Student: The target is a putative bacterial pterin-4-alpha-carbinolamine dehydratase, and the site spans a helical surface and the nearby N-terminal loop.

The target sequence is: MASRQVLDAATVSMALEGLPGWKADGNATISKHFEFDSHITAMGFVVKVAMAAEVMDHHPDLRIVYNKVDITLSTHDAGGVTALDMELAGKIDSSA

The starting antibody Fv is: VH: QITLKESGPTLVKPTQTLTLTCTVSGFSRTDYSVHWIRQPPGKALEWLGVILYVGVKFYNAAFMSRLTITKDNSKNQVVLTMNNMDPVDTATYYCARSENSEWYLDYWGQGTLVTVSS VL: DIQMTQSPSSLSASVGDRVTITCKASQDIDDYLAWYQQKPGKAPKLLIYDASNRYTGVPDRFSGSGYGTDFTFTISSLQPEDIATYFCQQDYDGNLTFGQGTKLEIK

The predicted pose of the binder on its target:
Amino acid sequence: MASRQVLDAATVSMALEGLPGWKADGNATISKHFEFDSHITAMGFVVKVAMAAEVMDHHPDLRIVYNKVDITLSTHDAGGVTALDMELAGKIDSSA
Amino acid sequence: QITLKESGPTLVKPTQTLTLTCTVSGFSRTDYSVHWIRQPPGKALEWLGVILYVGVKFYNAAFMSRLTITKDNSKNQVVLTMNNMDPVDTATYYCARSENSEWYLDYWGQGTLVTVSS
Amino acid sequence: DIQMTQSPSSLSASVGDRVTITCKASQDIDDYLAWYQQKPGKAPKLLIYDASNRYTGVPDRFSGSGYGTDFTFTISSLQPEDIATYFCQQDYDGNLTFGQGTKLEIK
Repeated sequence: MASRQVLDAATVSMALEGLPGWKADGNATISKHFEFDSHITAMGFVVKVAMAAEVMDHHPDLRIVYNKVDITLSTHDAGGVTALDMELAGKIDSSA
Repeated sequence: QITLKESGPTLVKPTQTLTLTCTVSGFSRTDYSVHWIRQPPGKALEWLGVILYVGVKFYNAAFMSRLTITKDNSKNQVVLTMNNMDPVDTATYYCARSENSEWYLDYWGQGTLVTVSS
Repeated sequence: DIQMTQSPSSLSASVGDRVTITCKASQDIDDYLAWYQQKPGKAPKLLIYDASNRYTGVPDRFSGSGYGTDFTFTISSLQPEDIATYFCQQDYDGNLTFGQGTKLEIK
């Protein structure tokens, strides 16, 4: 199982260099905004994200407004961002 | 079964840059991460870093200023670049894999000895 | 960094003996610990993961236990082919660290 320890803010910042468009709130969360041509296209993306999250047993906070999807990641029981959040962020990008 | 093999120079001069390539052969049904580990003669293993399947990288803080790990999925290769080599960096260098989100190393390459001397 | 301290540094035992090696972590690592076997001139081979689970194909004589900071690796009946160095590795904090190893010899 991947580490459950919360990454410090410097480590989060460096890992995000490999994840364009993702933004950190210190080491508390990472988030990204996605925008699609239509609601249906956005929902297709959300289904792909849900499948990736289910395989990892690690789930995002999703906000869906029509063609816009805002995704926020953290590891709740660790109290911040972990390596699992970084892995899921990369899988989310591949789903778009 | 998946196999890993390290390739690159066996002799490097001080201050030069080391480049090692890990070639991954065979088929894996699961996503995997590739780690680099070294073992100085007669000493403990030292983890250098990892590149996740998705391309995110983590480095050992002691080495991060000198290390770059990259991958070329089209060639099934992971490349370690280590700048400013010193004789204390003489070691056997291994690449190894872990499945997806696991961080125990279930397949290892045979290792390559890199000697740093004048 | 999380320091992993093994004991003993070396030991000699006879075929059929029970061999025990310990590993101590400098902080609580739950069960995020693996054990490896390394024969001279060869790459390490995974034996135990998550402190107590035998990896596929590993003989029943190899076992592990522990939680927190104190971990034990046991060979229940030593065989001639078990000559190797054994070491632990933690994966709790995403910065893998290894014990210094225990060299096992057979008399």

How should I read the comparisons?

Tutor: Structures and binding outcomes alike are computed, not measured. Each step is compared with the baseline, the best design so far. Binder residues carry VH or VL, target residues have no prefix, and numbering is sequential along each chain.

Student: Would swapping the baseline for VH S101->R improve binding?

Tutor: No, a setback is predicted. This CDR-H3 serine grazes A2, L84 and E87, and with arginine no reliable pose emerges. The space is probably too tight for a long side chain.

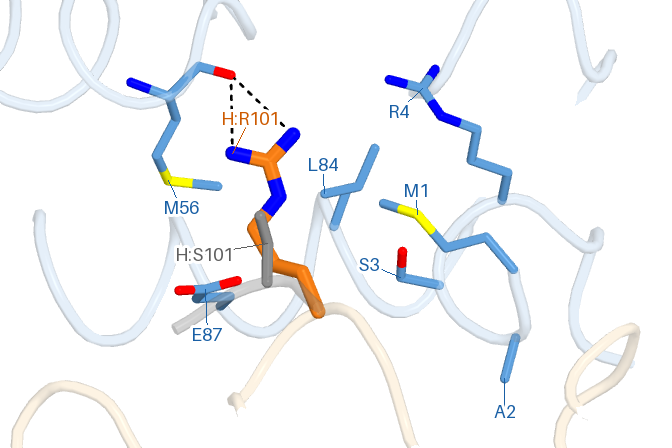
VH S101->R near A2, L84 and E87, with the old side chain gray, the new one orange and target residues blue. Only one of the repeated predictions is pictured each time, with dashes for its possible hydrogen bonds; only those that persist from model to model count as bonds in the text.

Student: Consider VH V54->I, VH S101->P and VL R54->L. Do they raise, lower or preserve binding?

Tutor: They lower predicted binding sharply, leaving no dependable pose. In the baseline, VH V54 rests against G90 and K91, while VL R54 has no lasting contact. Extra bulk or a proline-stiffened loop might be responsible.

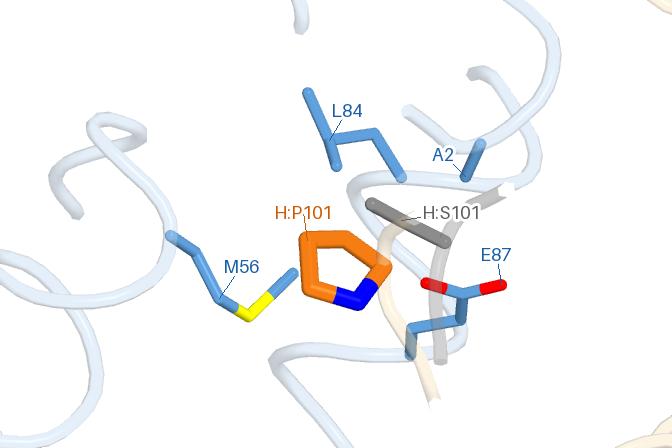
VH S101->P near A2, M56, L84 and E87.

Student: What would you anticipate from VL Y92->F?

Tutor: Essentially no predicted change. The CDR-L3 tyrosine's backbone hydrogen bond to S3 gives way to light contact with S3, R4 and Q5. Its hydroxyl seems dispensable in this setting.

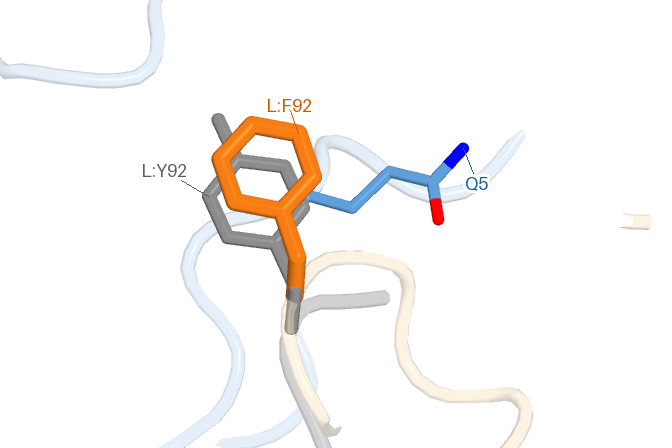
VL Y92->F beside Q5.

Student: Does the VH E102->Q variant bind more tightly or more loosely?

Tutor: Neither; it is predicted to bind about as well. Glutamate hydrogen-bonds to the M1 backbone, whereas glutamine only brushes R4, suggesting that the bond and charge add little.

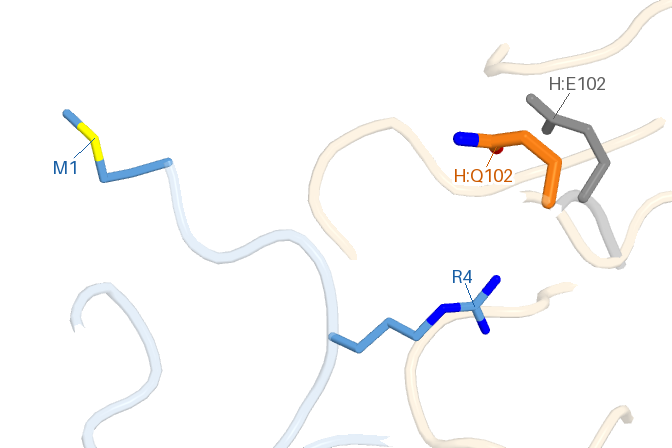
VH E102->Q near M1 and R4.

Student: Is VL D91->Y positive, negative or null for affinity?

Tutor: Null, by prediction. Aspartate skims S3, and tyrosine skims M1 and S3, so the ring apparently finds little to pack against.

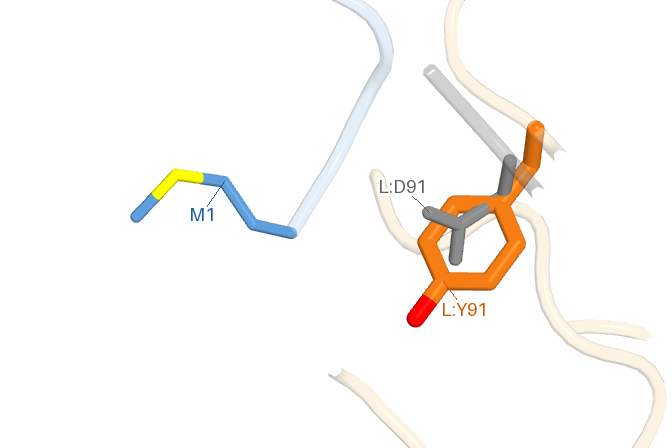
VL D91->Y beside M1.

Student: Is combining VH E102->F, VL D93->N and VL G94->A a downgrade?

Tutor: No, it is a large predicted upgrade and becomes the baseline. VL N93 keeps the packing on Q5 and adds a hydrogen bond to it. VL A94 just reaches L7, where glycine grazed S3, and VH F102 trades the M1 bond for slight contact with R4.

Elsewhere, the VH S101 backbone now bonds to R4, while VL Y32 bonds to the A2 backbone and lies against S3. The N-terminal loop seems better held, though no single substitution can take the credit.

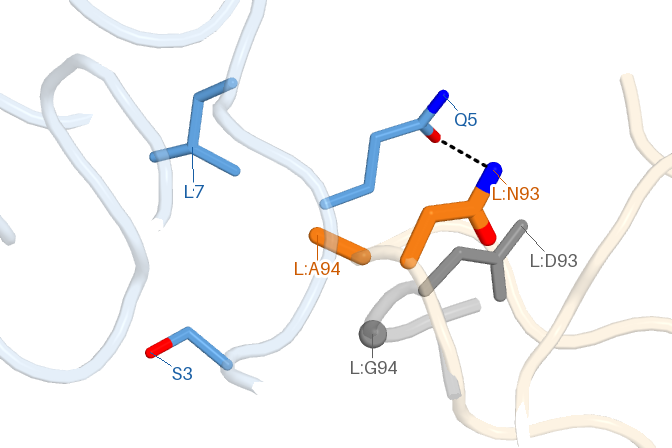
VL D93->N and VL G94->A near S3, Q5 and L7.

Student: Would adopting VH V54->A, VH F58->Y and VH S101->D improve on that?

Tutor: No, a large setback is predicted, with no convincing pose. VH F58 normally nestles among L7, T11, A15, A83 and M86, a mostly nonpolar patch where a hydroxyl may be unwelcome. Alanine might also lose the packing on G90, and aspartate might repel E87.

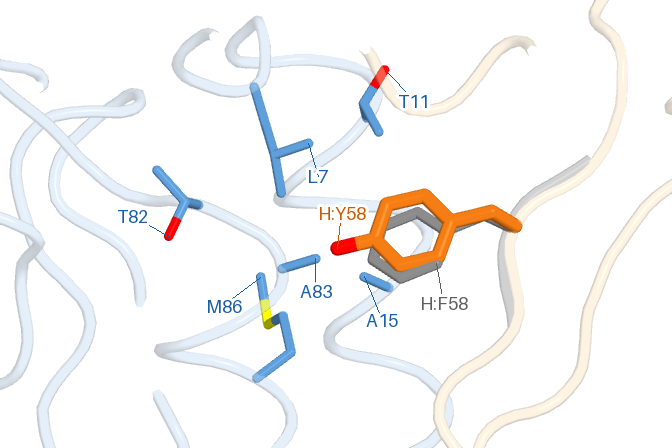
VH F58->Y, overlaid on the earlier pose, among L7, T11, A15, A83 and M86.

Student: Do VH V56->M, VL D31->I and VL Y92->E raise, lower or preserve binding?

Tutor: They lower modelled binding greatly, and the pose shifts. VH M56 keeps A15 and M86 but exchanges L19 for L7. VL E92 leaves R4 and Q5 to bond with the M1 and A2 backbones, and VL I31 loses a faint M1 contact. VH F58 slips off T11 and A15, and new contacts around E87 apparently cannot compensate.

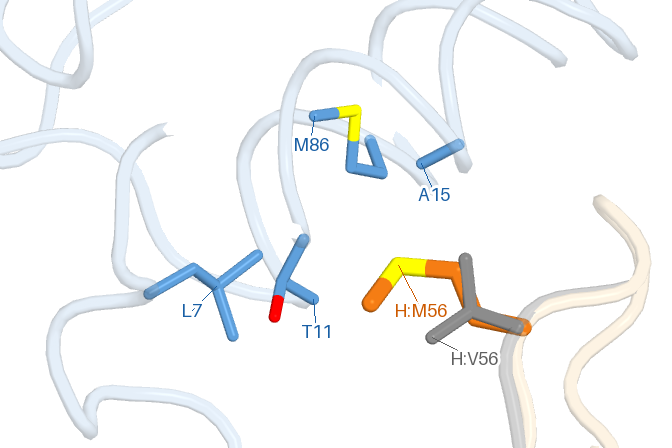
VH V56->M near L7, A15 and M86, with the old binder overlaid on the new pose.

Student: What would you expect from VL Y92->F on the current baseline?

Tutor: A predicted decline. Tyrosine now lies against R4 and Q5, and phenylalanine retains only the backbone bond with Q5. The hydroxyl may help seat the ring in this arrangement, which the starting design lacks.

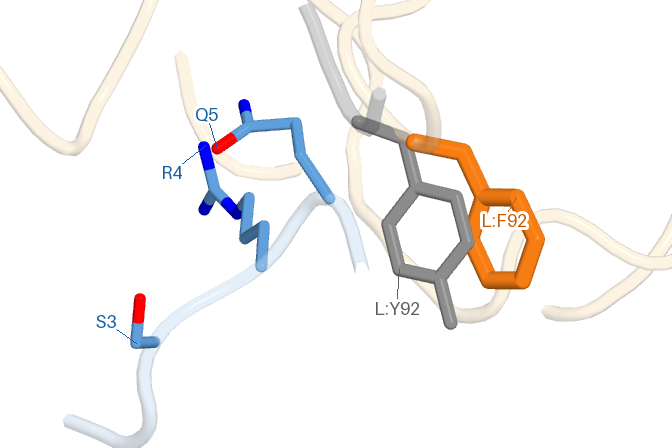
VL Y92->F near S3, R4 and Q5.

Student: Does VH F58->S make binding tighter or looser?

Tutor: Far looser, the prediction says, with no trustworthy pose. A small polar serine presumably cannot replace the ring's packing between L7, A15 and M86. As a lone substitution, it points directly to this position's importance.

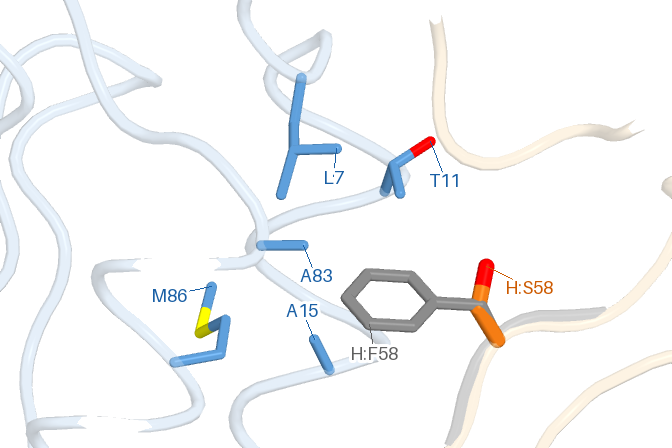
VH F58->S, overlaid on the earlier pose, among L7, T11, A15, A83 and M86.

Student: How do VH S101->P, VH F102->T and VH W103->F rate for affinity?

Tutor: Strongly negative, as computed. Proline loses the backbone bond to R4, threonine makes no lasting contact, and phenylalanine gives up tryptophan's packing on A83. VL Y32 and VL Y92 also lose contacts, suggesting that CDR-H3 helps position the target's loop against VL.

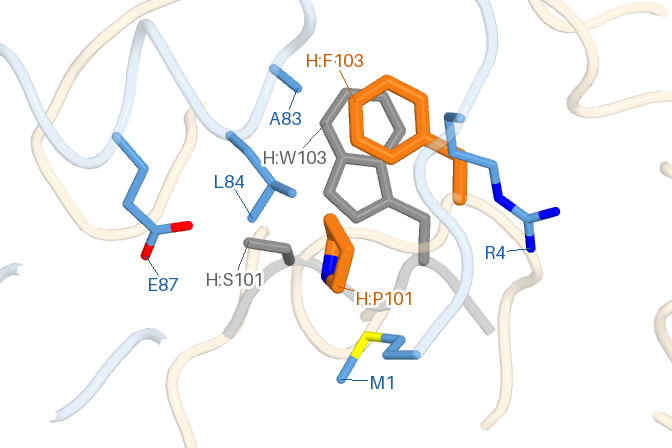
VH S101->P and VH W103->F near R4, A83, L84 and E87.

Student: Should VL N93->D count as a downgrade?

Tutor: Yes, a predicted downgrade. Aspartate still rests on Q5 but loses the hydrogen bond, and the VH S101 bond to R4 also disappears. The amide, which can donate hydrogen bonds, seems useful in this baseline.

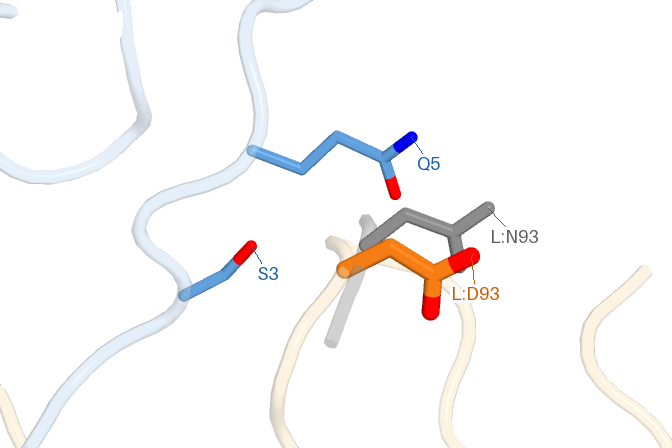
VL N93->D near S3 and Q5.

Student: Would switching to VH V54->H, VL D31->Y and VL Y92->M help?

Tutor: No, a major setback is predicted, and the placement becomes uncertain. Histidine may crowd the helix at G90, and methionine removes the ring lying on R4 and Q5. VL D31 only grazes M1 beforehand, but the effects cannot be separated.

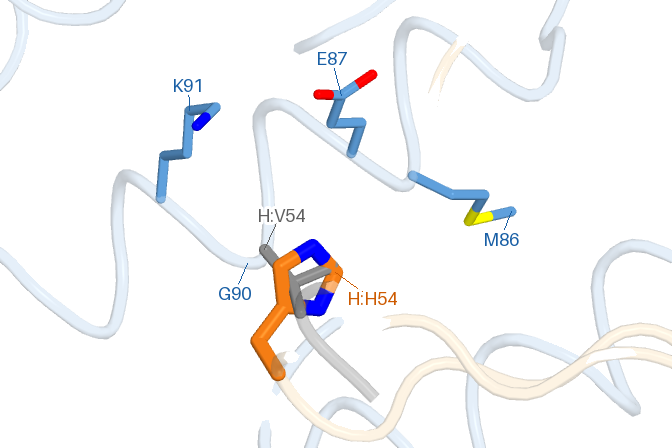
VH V54->H near M86, E87, G90 and K91.

Student: Consider VH V56->I, VH W103->A and VL Y92->D. What happens to binding?

Tutor: Predicted binding falls steeply, with no settled pose. Two aromatic side chains go, one from A83 and one from R4 and Q5. That could suffice, so isoleucine's fit against A15, L19 and M86 remains unknown.

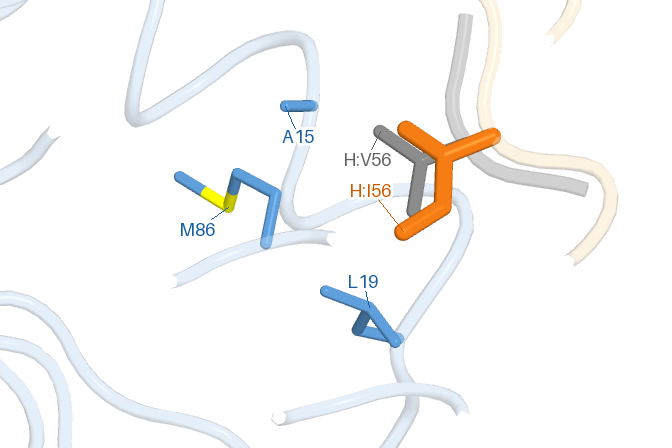
VH V56->I near A15, L19 and M86.

Student: What outcome would you anticipate for VH N100->D?

Tutor: A large predicted decline. Neutral asparagine lightly touches E87, whereas aspartate presses a negative charge against it. The shapes are similar, so repulsion is the likely cause. VL Y32 and VL Y92 also lose their packing on R4.

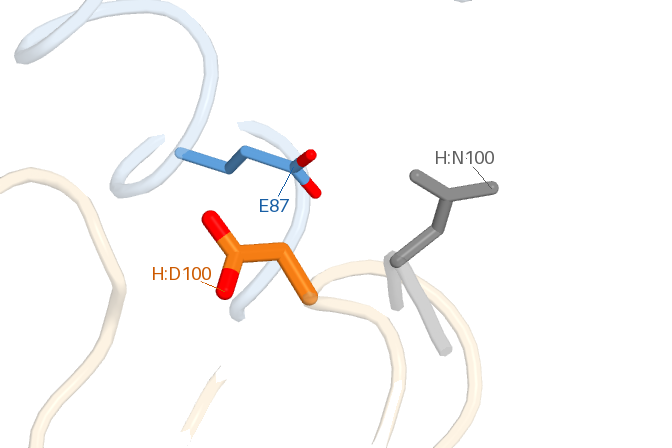
VH N100->D beside E87.

Student: Does the VL A94->V variant bind more tightly or more loosely?

Tutor: More tightly, by prediction, and it becomes the baseline. Alanine scarcely reaches L7, while branched valine packs against it, plausibly burying more nonpolar surface.

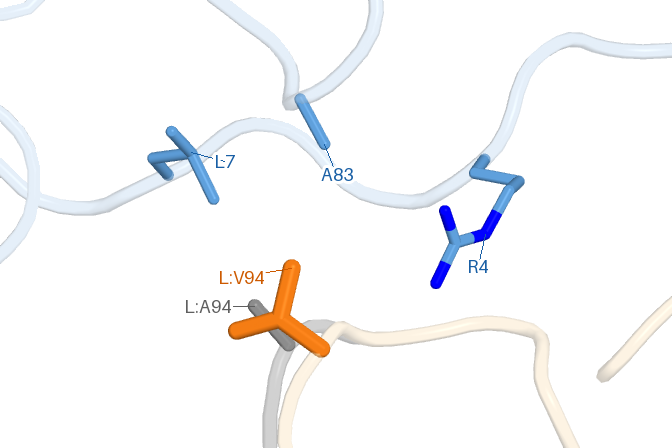
VL A94->V near R4, L7 and A83.

Student: With that valine present, is VL N93->D positive, negative or null?

Tutor: Positive for predicted affinity, so it is carried forward. The residue gives up Q5 and bonds through its backbone to R4, while VL Q27 takes over hydrogen bonding to Q5. VH V56 loses its packing on M86. Since the same substitution hurts beside alanine, the neighbouring valine probably changes how CDR-L3 sits.

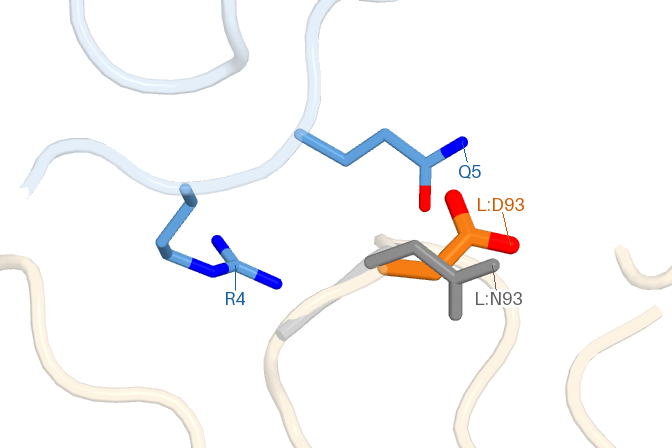
VL N93->D near R4 and Q5.

Student: Are VH D31->E, VL D50->A and VL Y92->S together a downgrade?

Tutor: Yes, a large one is predicted. Glutamate keeps the charge of VH D31 but loses its salt bridge with K91. Serine hydrogen-bonds to Q5 but lacks tyrosine's packing on R4 and Q5. Both losses may matter, while neither VL D50 nor its replacement steadily contacts the target.

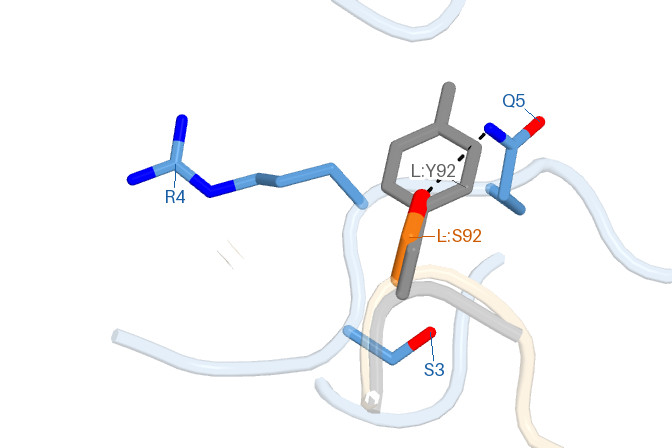
VL Y92->S near S3, R4 and Q5.

Student: Which design comes out best?

Tutor: The one differing from the start by VH E102->F and VL G94->V, with VL D93 restored. Its predicted binding is far better, and its interface is confidently modelled.

Its sequence is: VH: QITLKESGPTLVKPTQTLTLTCTVSGFSRTDYSVHWIRQPPGKALEWLGVILYVGVKFYNAAFMSRLTITKDNSKNQVVLTMNNMDPVDTATYYCARSENSFWYLDYWGQGTLVTVSS VL: DIQMTQSPSSLSASVGDRVTITCKASQDIDDYLAWYQQKPGKAPKLLIYDASNRYTGVPDRFSGSGYGTDFTFTISSLQPEDIATYFCQQDYDVNLTFGQGTKLEIK

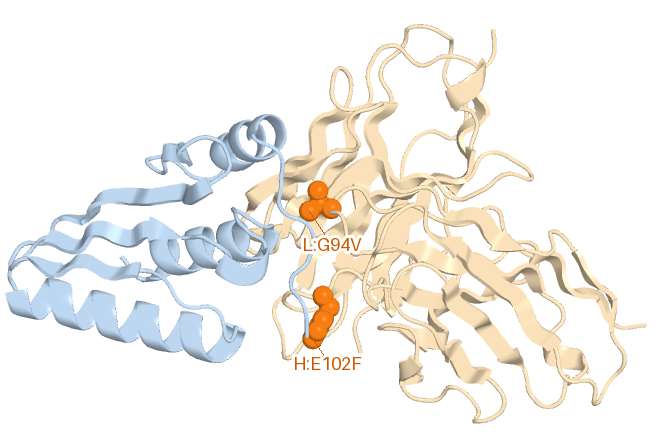
The final complex, with the target pale blue, the binder pale orange and side chains differing from the start as orange spheres.

Student: What does this target want from a binder?

Tutor: On the helical surface, the predictions favor a nonpolar ring at VH F58, compact hydrophobic side chains at VH V54 and VH V56, and VH D31 paired with K91. Along the N-terminal loop, they favor aromatics at VL Y32, VL Y92 and VH W103 around R4, with VL V94 against L7. Among these, lone substitutions support VH F58, VL Y92 and VL V94; the rest are inferred from contacts or combined changes.

Near E87, the predictions favor small, neutral residues, as at VH N100 and VH S101. They argue against adding negative charge or bulk there, stripping away the packed rings, or choosing the side chain at VL position 93 without regard to its neighbour.